# A nanobody on the helical face of Antigen 2

The surface this nanobody covers on Antigen 2, from Metakinetoplastina, joins the target's N-terminal tail and early helices to a helix from later in the chain. It mixes hydrophobic and charged side chains.

Target sequence: MDAPEWTKDAQSIQGAKDYVRQASIVDFYEMICRNIFTHHPANLTEFCLRIVKDIMNGTEITSAADFQPKRIDDNKYMRDMAMCSFLDGWILELLRERPGTHLERMEFHKRYLEGLQSESDTGK

Starting nanobody: EVQLVESGGGLVQPGRSLTLSCAASGFTVSGYLMGWYRQAPGKQRELVAAIRGGRTSYADSVKGRFTISRDNAKNSIYLQMNSLRPEDTALYYCAAIKLLIDLEVYWGQGTQVTVSS

Nothing is measured in a lab: structures are predicted, and each effect is computed from the modelled interface. Each design is made from, and compared with, the best so far, called the parent. Numbering is sequential along each chain, not an antibody scheme, and residues are the binder's unless marked as the target's.

## CDR3 and the target helices

Q: Leu99 in CDR3 rests against target Trp6 and Leu92. Which direction does predicted binding move with Leu99Ile?

A: It stays about flat, and the parent is kept. Ile99 holds target Leu92 but loses Trp6, while Arg52 gains a salt bridge to target Asp88. These changes may offset each other.

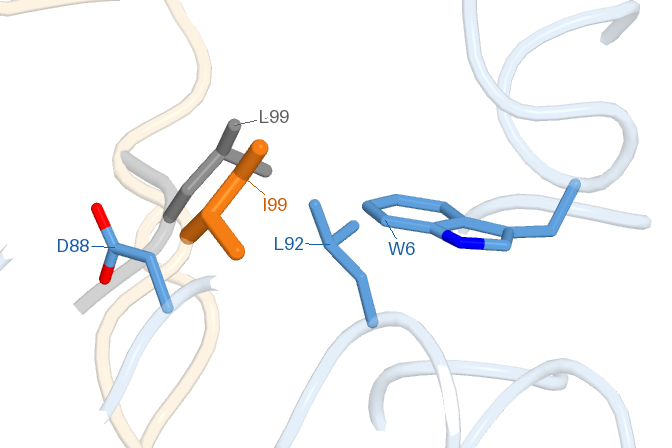
Leu99Ile beside target Trp6, Asp88 and Leu92, with the old side chain gray, the new one orange and target residues blue. In every panel, a dashed line is a polar contact in that particular model; only those that persist from model to model count as bonds in the text.

Q: Near Leu99, Asp102 makes a backbone hydrogen bond to target Arg21, and Leu103 nestles among target Trp6, Ala16, Lys17 and Val20. In your opinion, do Leu99Lys, Asp102Ser and Leu103Arg push predicted affinity up or down?

A: Far down, so the parent stays. No reliable pose emerges. Putting positive charges into hydrophobic contacts is a plausible cause, though no single mutation can be blamed.

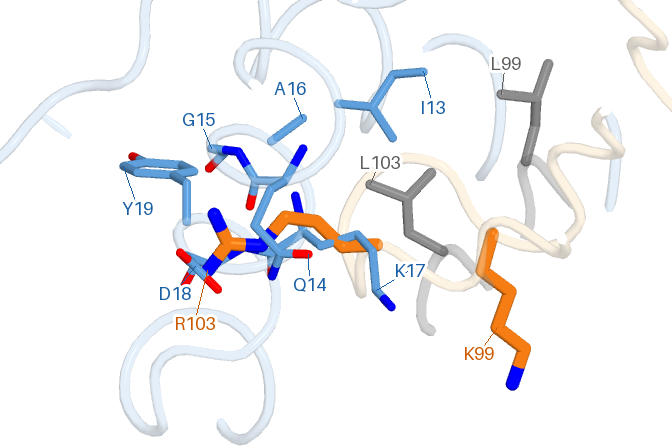
Leu103Arg and Leu99Lys, laid onto the parent's pose, with target Ile13 through Tyr19.

Q: Ser57 in CDR2 touches target Met1, and Leu99 and Leu103 share target Trp6. Explain what Ser57Tyr, Leu99Val and Leu103Tyr do to modelled binding.

A: They impair it and are dropped. The binder's placement is uncertain, but the result suggests that shape matters even when no charge is added.

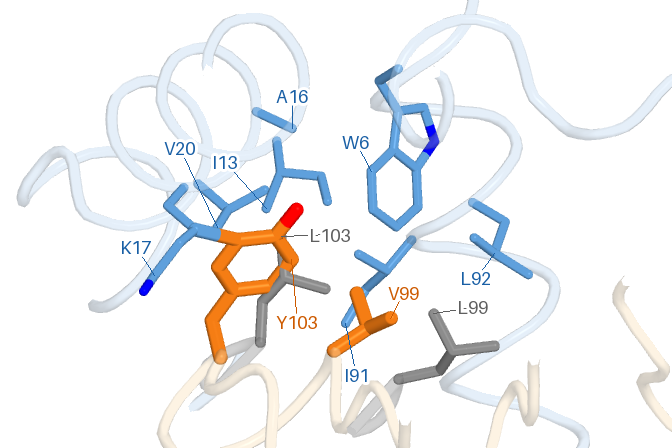
Leu103Tyr and Leu99Val with target Trp6, Val20 and Leu92.

Q: Arg52 in CDR2 grazes target Leu92, which Leu99 also contacts, and Glu104 forms a salt bridge with target Arg21. Where does predicted binding go with Arg52Met, Leu99Asn and Glu104Trp?

A: Downward, and the parent remains. There is no trustworthy pose to inspect. Removing the salt bridge and making position 99 polar could both contribute.

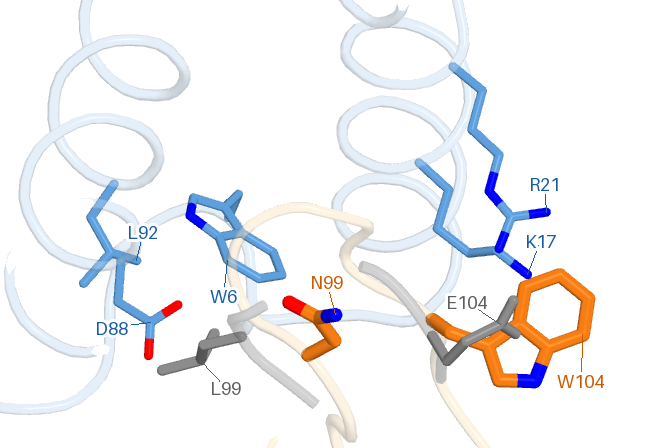
Leu99Asn and Glu104Trp, laid onto the parent's pose, with target Trp6, Arg21 and Leu92.

Q: Thr56 in CDR2 has no lasting target contact, Leu99 meets target Trp6 and Leu92, and Leu100 brushes target Asp88 and Ile91. Would you expect Thr56Ile, Leu99Ile and Leu100Phe to raise or lower affinity?

A: Predicted affinity rises, and this design becomes the parent. Ile56 still lacks a steady partner, Ile99 contacts target Trp6, Ile91 and Leu92, and Phe100 reaches target Leu87. Fuller hydrophobic packing probably helps, but this design alone cannot apportion credit.

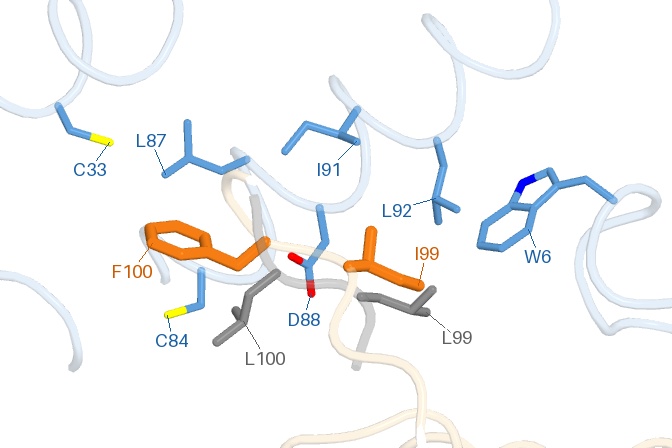
Leu99Ile and Leu100Phe with target Trp6, Leu87, Ile91 and Leu92.

## The two ends of CDR3

Q: Ile97 lies against target Trp6 and Ile13. Explain what Ile97Val does to predicted binding.

A: It impairs binding severely, so Ile97 stays. The complex is no longer predicted with confidence. Valine is just one carbon smaller, which suggests that this spot needs a close fit.

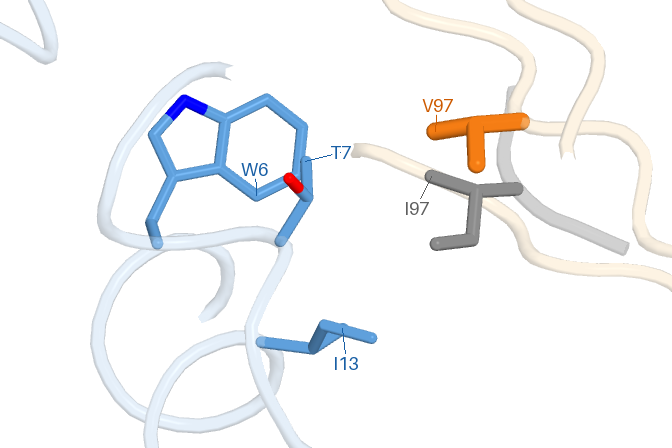
Ile97Val with target Trp6, Thr7 and Ile13.

Q: Val105 leans on target Ile13 and Lys17. Which way does modelled binding move with Val105Asp?

A: Essentially nowhere, and the parent is kept. Asp105 retains both neighbors and adds a salt bridge to target Lys17, but framework Arg45 and Trp107 lose contact with target Ala10. That loss may cancel the gain.

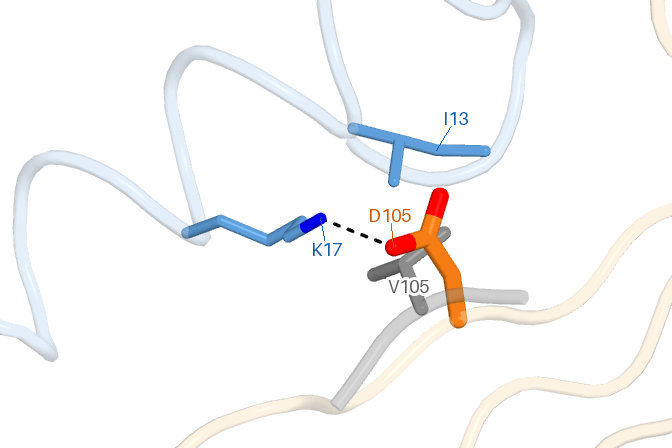
Val105Asp with target Ile13 and Lys17.

## The middle of CDR3 and neighboring CDR2

Q: Phe100 sits against target Leu87. What is your view: does the reversal Phe100Leu push predicted affinity up or down?

A: Down, so Phe100 stays. Leucine only skims target Asp88 and Ile91. This isolates position 100 from the earlier triple mutation and suggests that the ring's longer reach is useful.

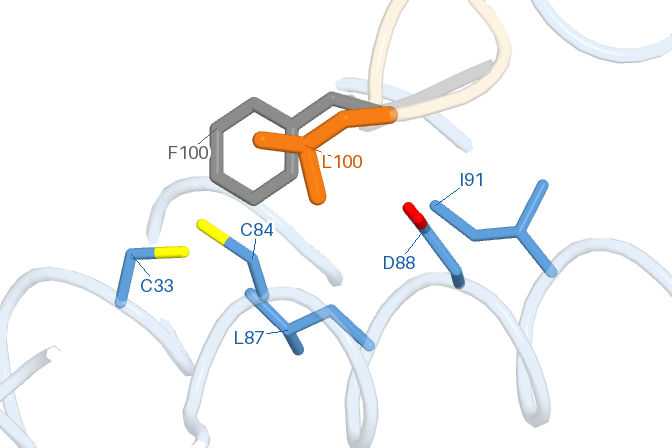
Phe100Leu with target Leu87, Asp88 and Ile91.

Q: Arg55 in CDR2 forms a salt bridge with target Asp2. Explain what Arg55Lys does to computed binding.

A: It leaves binding about unchanged and is not adopted. Lys55 touches target Met1 instead, and Ser57 loses its packing against target Ala3. The salt bridge appears dispensable.

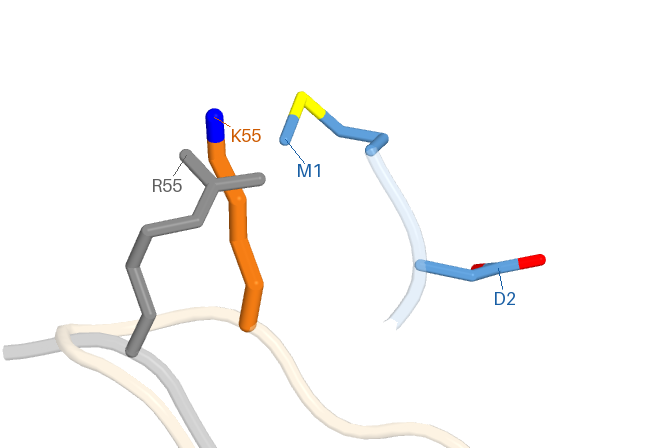
Arg55Lys with target Met1 and Asp2.

Q: Ile101 makes only glancing contact with target Tyr29, Glu30, Cys33 and Ile91. Which direction does predicted binding take with Ile101Pro?

A: Sharply upward, giving a new parent. Pro101 merely grazes target Val20 and Ile91. However, Phe100 gains target Tyr29 and a backbone hydrogen bond to target Asp88, and Asp102 settles against target Arg21. Gln44, Ile97 and Ile99 lose target Asp9, Ile13 and Ile91, respectively. Proline restricts the backbone, so it may hold the loop in a shape that serves its neighbors.

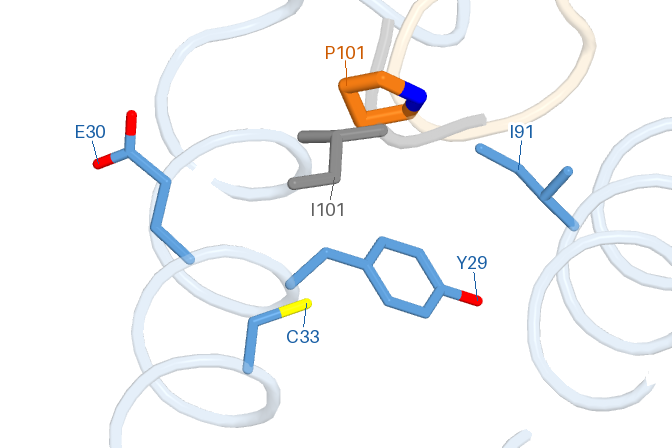
Ile101Pro with target Tyr29, Glu30, Cys33 and Ile91.

Q: Arg52 now rests on target Leu92. Do you think Arg52Lys sends predicted affinity up or down?

A: Neither, it seems, and the parent stands. Lys52 trades target Leu92 for packing and a salt bridge with target Asp88, apparently an even exchange.

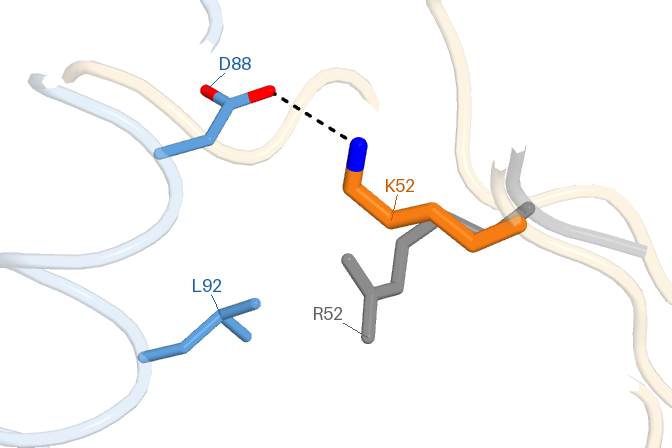
Arg52Lys with target Asp88 and Leu92.

Q: Leu103 is surrounded by target Trp6, Ala16, Lys17, Val20 and Leu95. Explain how Leu103Trp affects modelled binding.

A: It weakens binding greatly and is discarded. No dependable pose results, and tryptophan is probably too bulky for the pocket. That fits the setbacks with arginine and tyrosine here, although those came with other mutations.

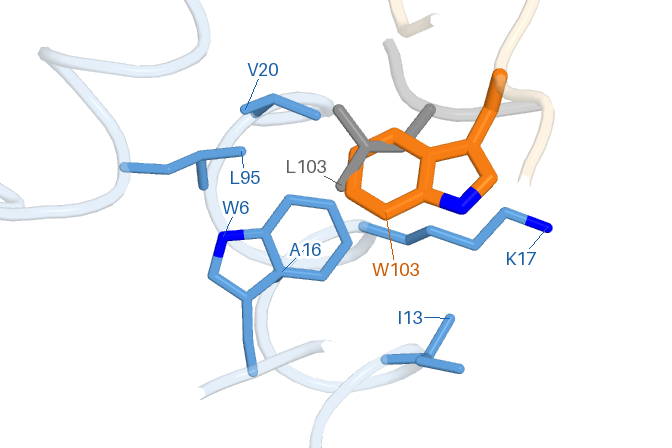
Leu103Trp with target Trp6, Ala16, Lys17, Val20 and Leu95.

Q: Ile99 now contacts target Asp88 and Leu92. Which way does predicted binding move with Ile99Leu?

A: It stays about level, so Ile99 is retained. Leucine keeps those contacts and adds target Trp6, while Gln44 regains target Asp9, yet these additions bring no clear benefit. The two isomers again look interchangeable here.

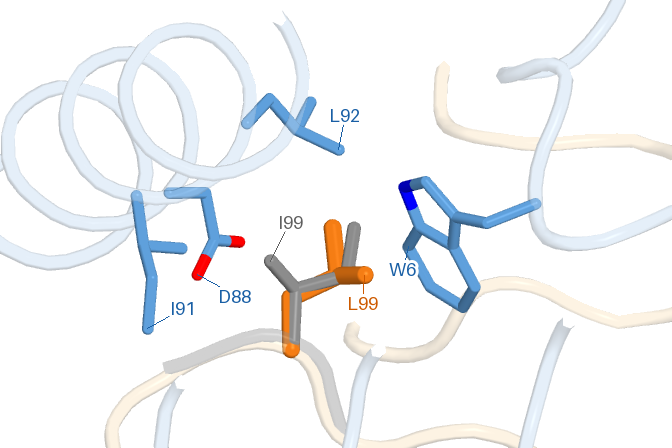
Ile99Leu with target Trp6, Asp88 and Leu92.

Q: Arg55 now has no steady partner, Pro101 brushes target Val20 and Ile91, and Asp102 holds target Arg21 through packing, a backbone hydrogen bond and a salt bridge. Would you say Arg55Pro, Pro101Gly and Asp102Asn push predicted affinity up or down?

A: Far down, and the parent stays. Neither Pro55 nor Gly101 makes lasting contact, and Asn102 keeps target Arg21 without the salt bridge. Ser57 loses target Met1, Asp2 and Ala3, although Gln44 and Ile99 regain target Asp9 and Ile91. A looser CDR3, the missing charge or a distorted CDR2 could each be responsible.

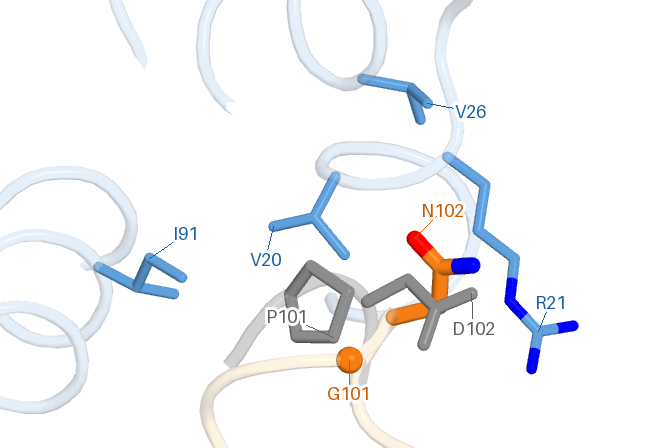
Asp102Asn and Pro101Gly with target Val20, Arg21 and Ile91.

Q: Arg52 still lies against target Leu92. Explain what Arg52Phe does to predicted binding.

A: It enhances binding, and this design becomes the parent. Phe52 covers target Asp88 and Leu92, and Ile99 regains target Trp6. A ring seems to fit this helix surface better than flexible, charged arginine or lysine.

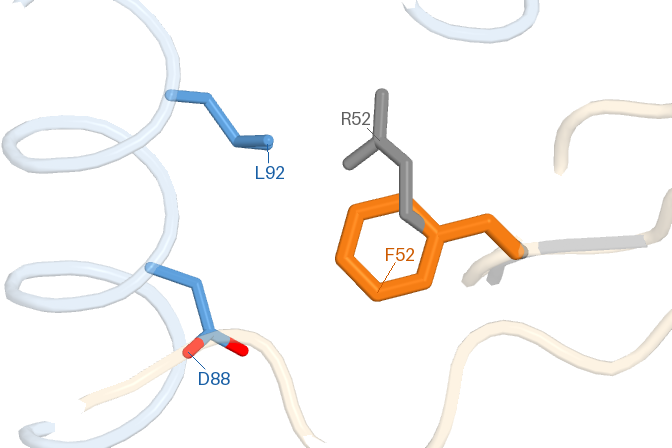
Arg52Phe with target Asp88 and Leu92.

Q: Phe52 covers target Asp88 and Leu92, and Ile97 touches target Trp6. Phe100 contacts target Tyr29, Cys33, Leu87 and Ile91, with a backbone hydrogen bond to target Asp88. Where does modelled binding go with Phe52Met, Ile97Phe and Phe100Met?

A: Downward, so the parent is kept. Met52 retains only target Leu92, and Met100 only target Leu87 and Ile91. Phe97 spans target Trp6, Thr7 and Ile13, and Ile99 gains target Ile91. Leu103 loses target Leu95 but adds a backbone hydrogen bond to target Arg21. The lost aromatic packing may outweigh the gains, though the mutations cannot be separated.

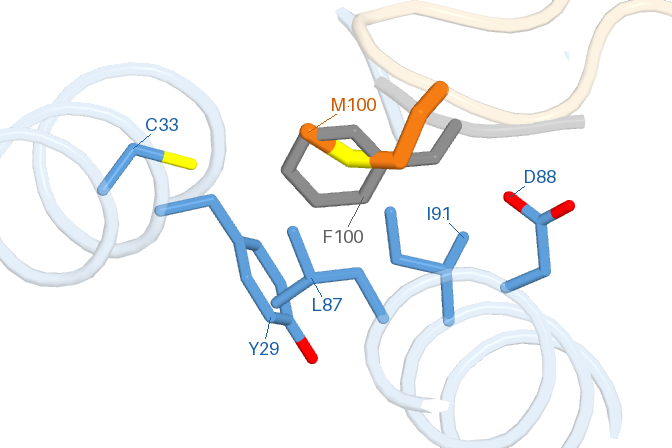
Phe100Met with target Tyr29, Cys33, Leu87, Asp88 and Ile91.

## The whole interface

The best design carries Arg52Phe, Thr56Ile, Leu99Ile, Leu100Phe and Ile101Pro. It has a confidently modelled interface and is predicted to bind far better than the starting nanobody.

Its sequence: EVQLVESGGGLVQPGRSLTLSCAASGFTVSGYLMGWYRQAPGKQRELVAAIFGGRISYADSVKGRFTISRDNAKNSIYLQMNSLRPEDTALYYCAAIKIFPDLEVYWGQGTQVTVSS

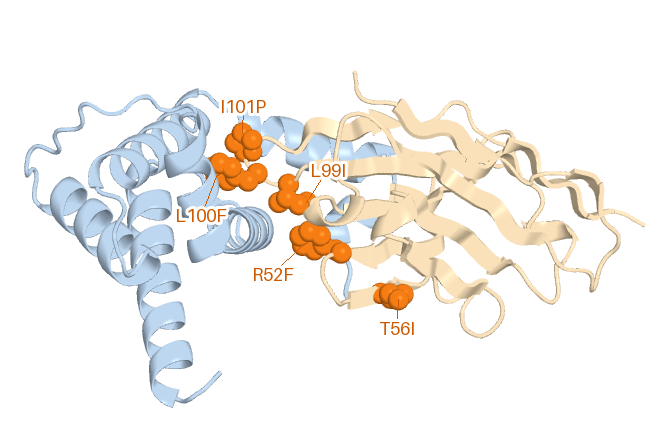
The final complex, with the target pale blue, the binder pale orange and side chains that differ from the start as orange spheres.

The predictions favor closely fitted hydrophobic side chains around target Trp6: isoleucine at binder position 97, leucine at 103, and either at 99. They favor phenylalanine at 52 and 100, against the target helix bearing Leu87 and Leu92, and proline at 101, probably to shape the loop. Acidic Asp102 and Glu104 pair with target Arg21, though neither is tested alone. Framework Tyr37, Arg45 and Leu47, never mutated, hydrogen-bond to the target's backbone.

The predictions argue against shrinking position 97, crowding 103 or removing the ring at 100. Less certainly, they disfavor polar residues at 99 and glycine at 101. New salt bridges to target Lys17 or Asp88 bring no net predicted gain, so packing and loop shape look like the better places to work.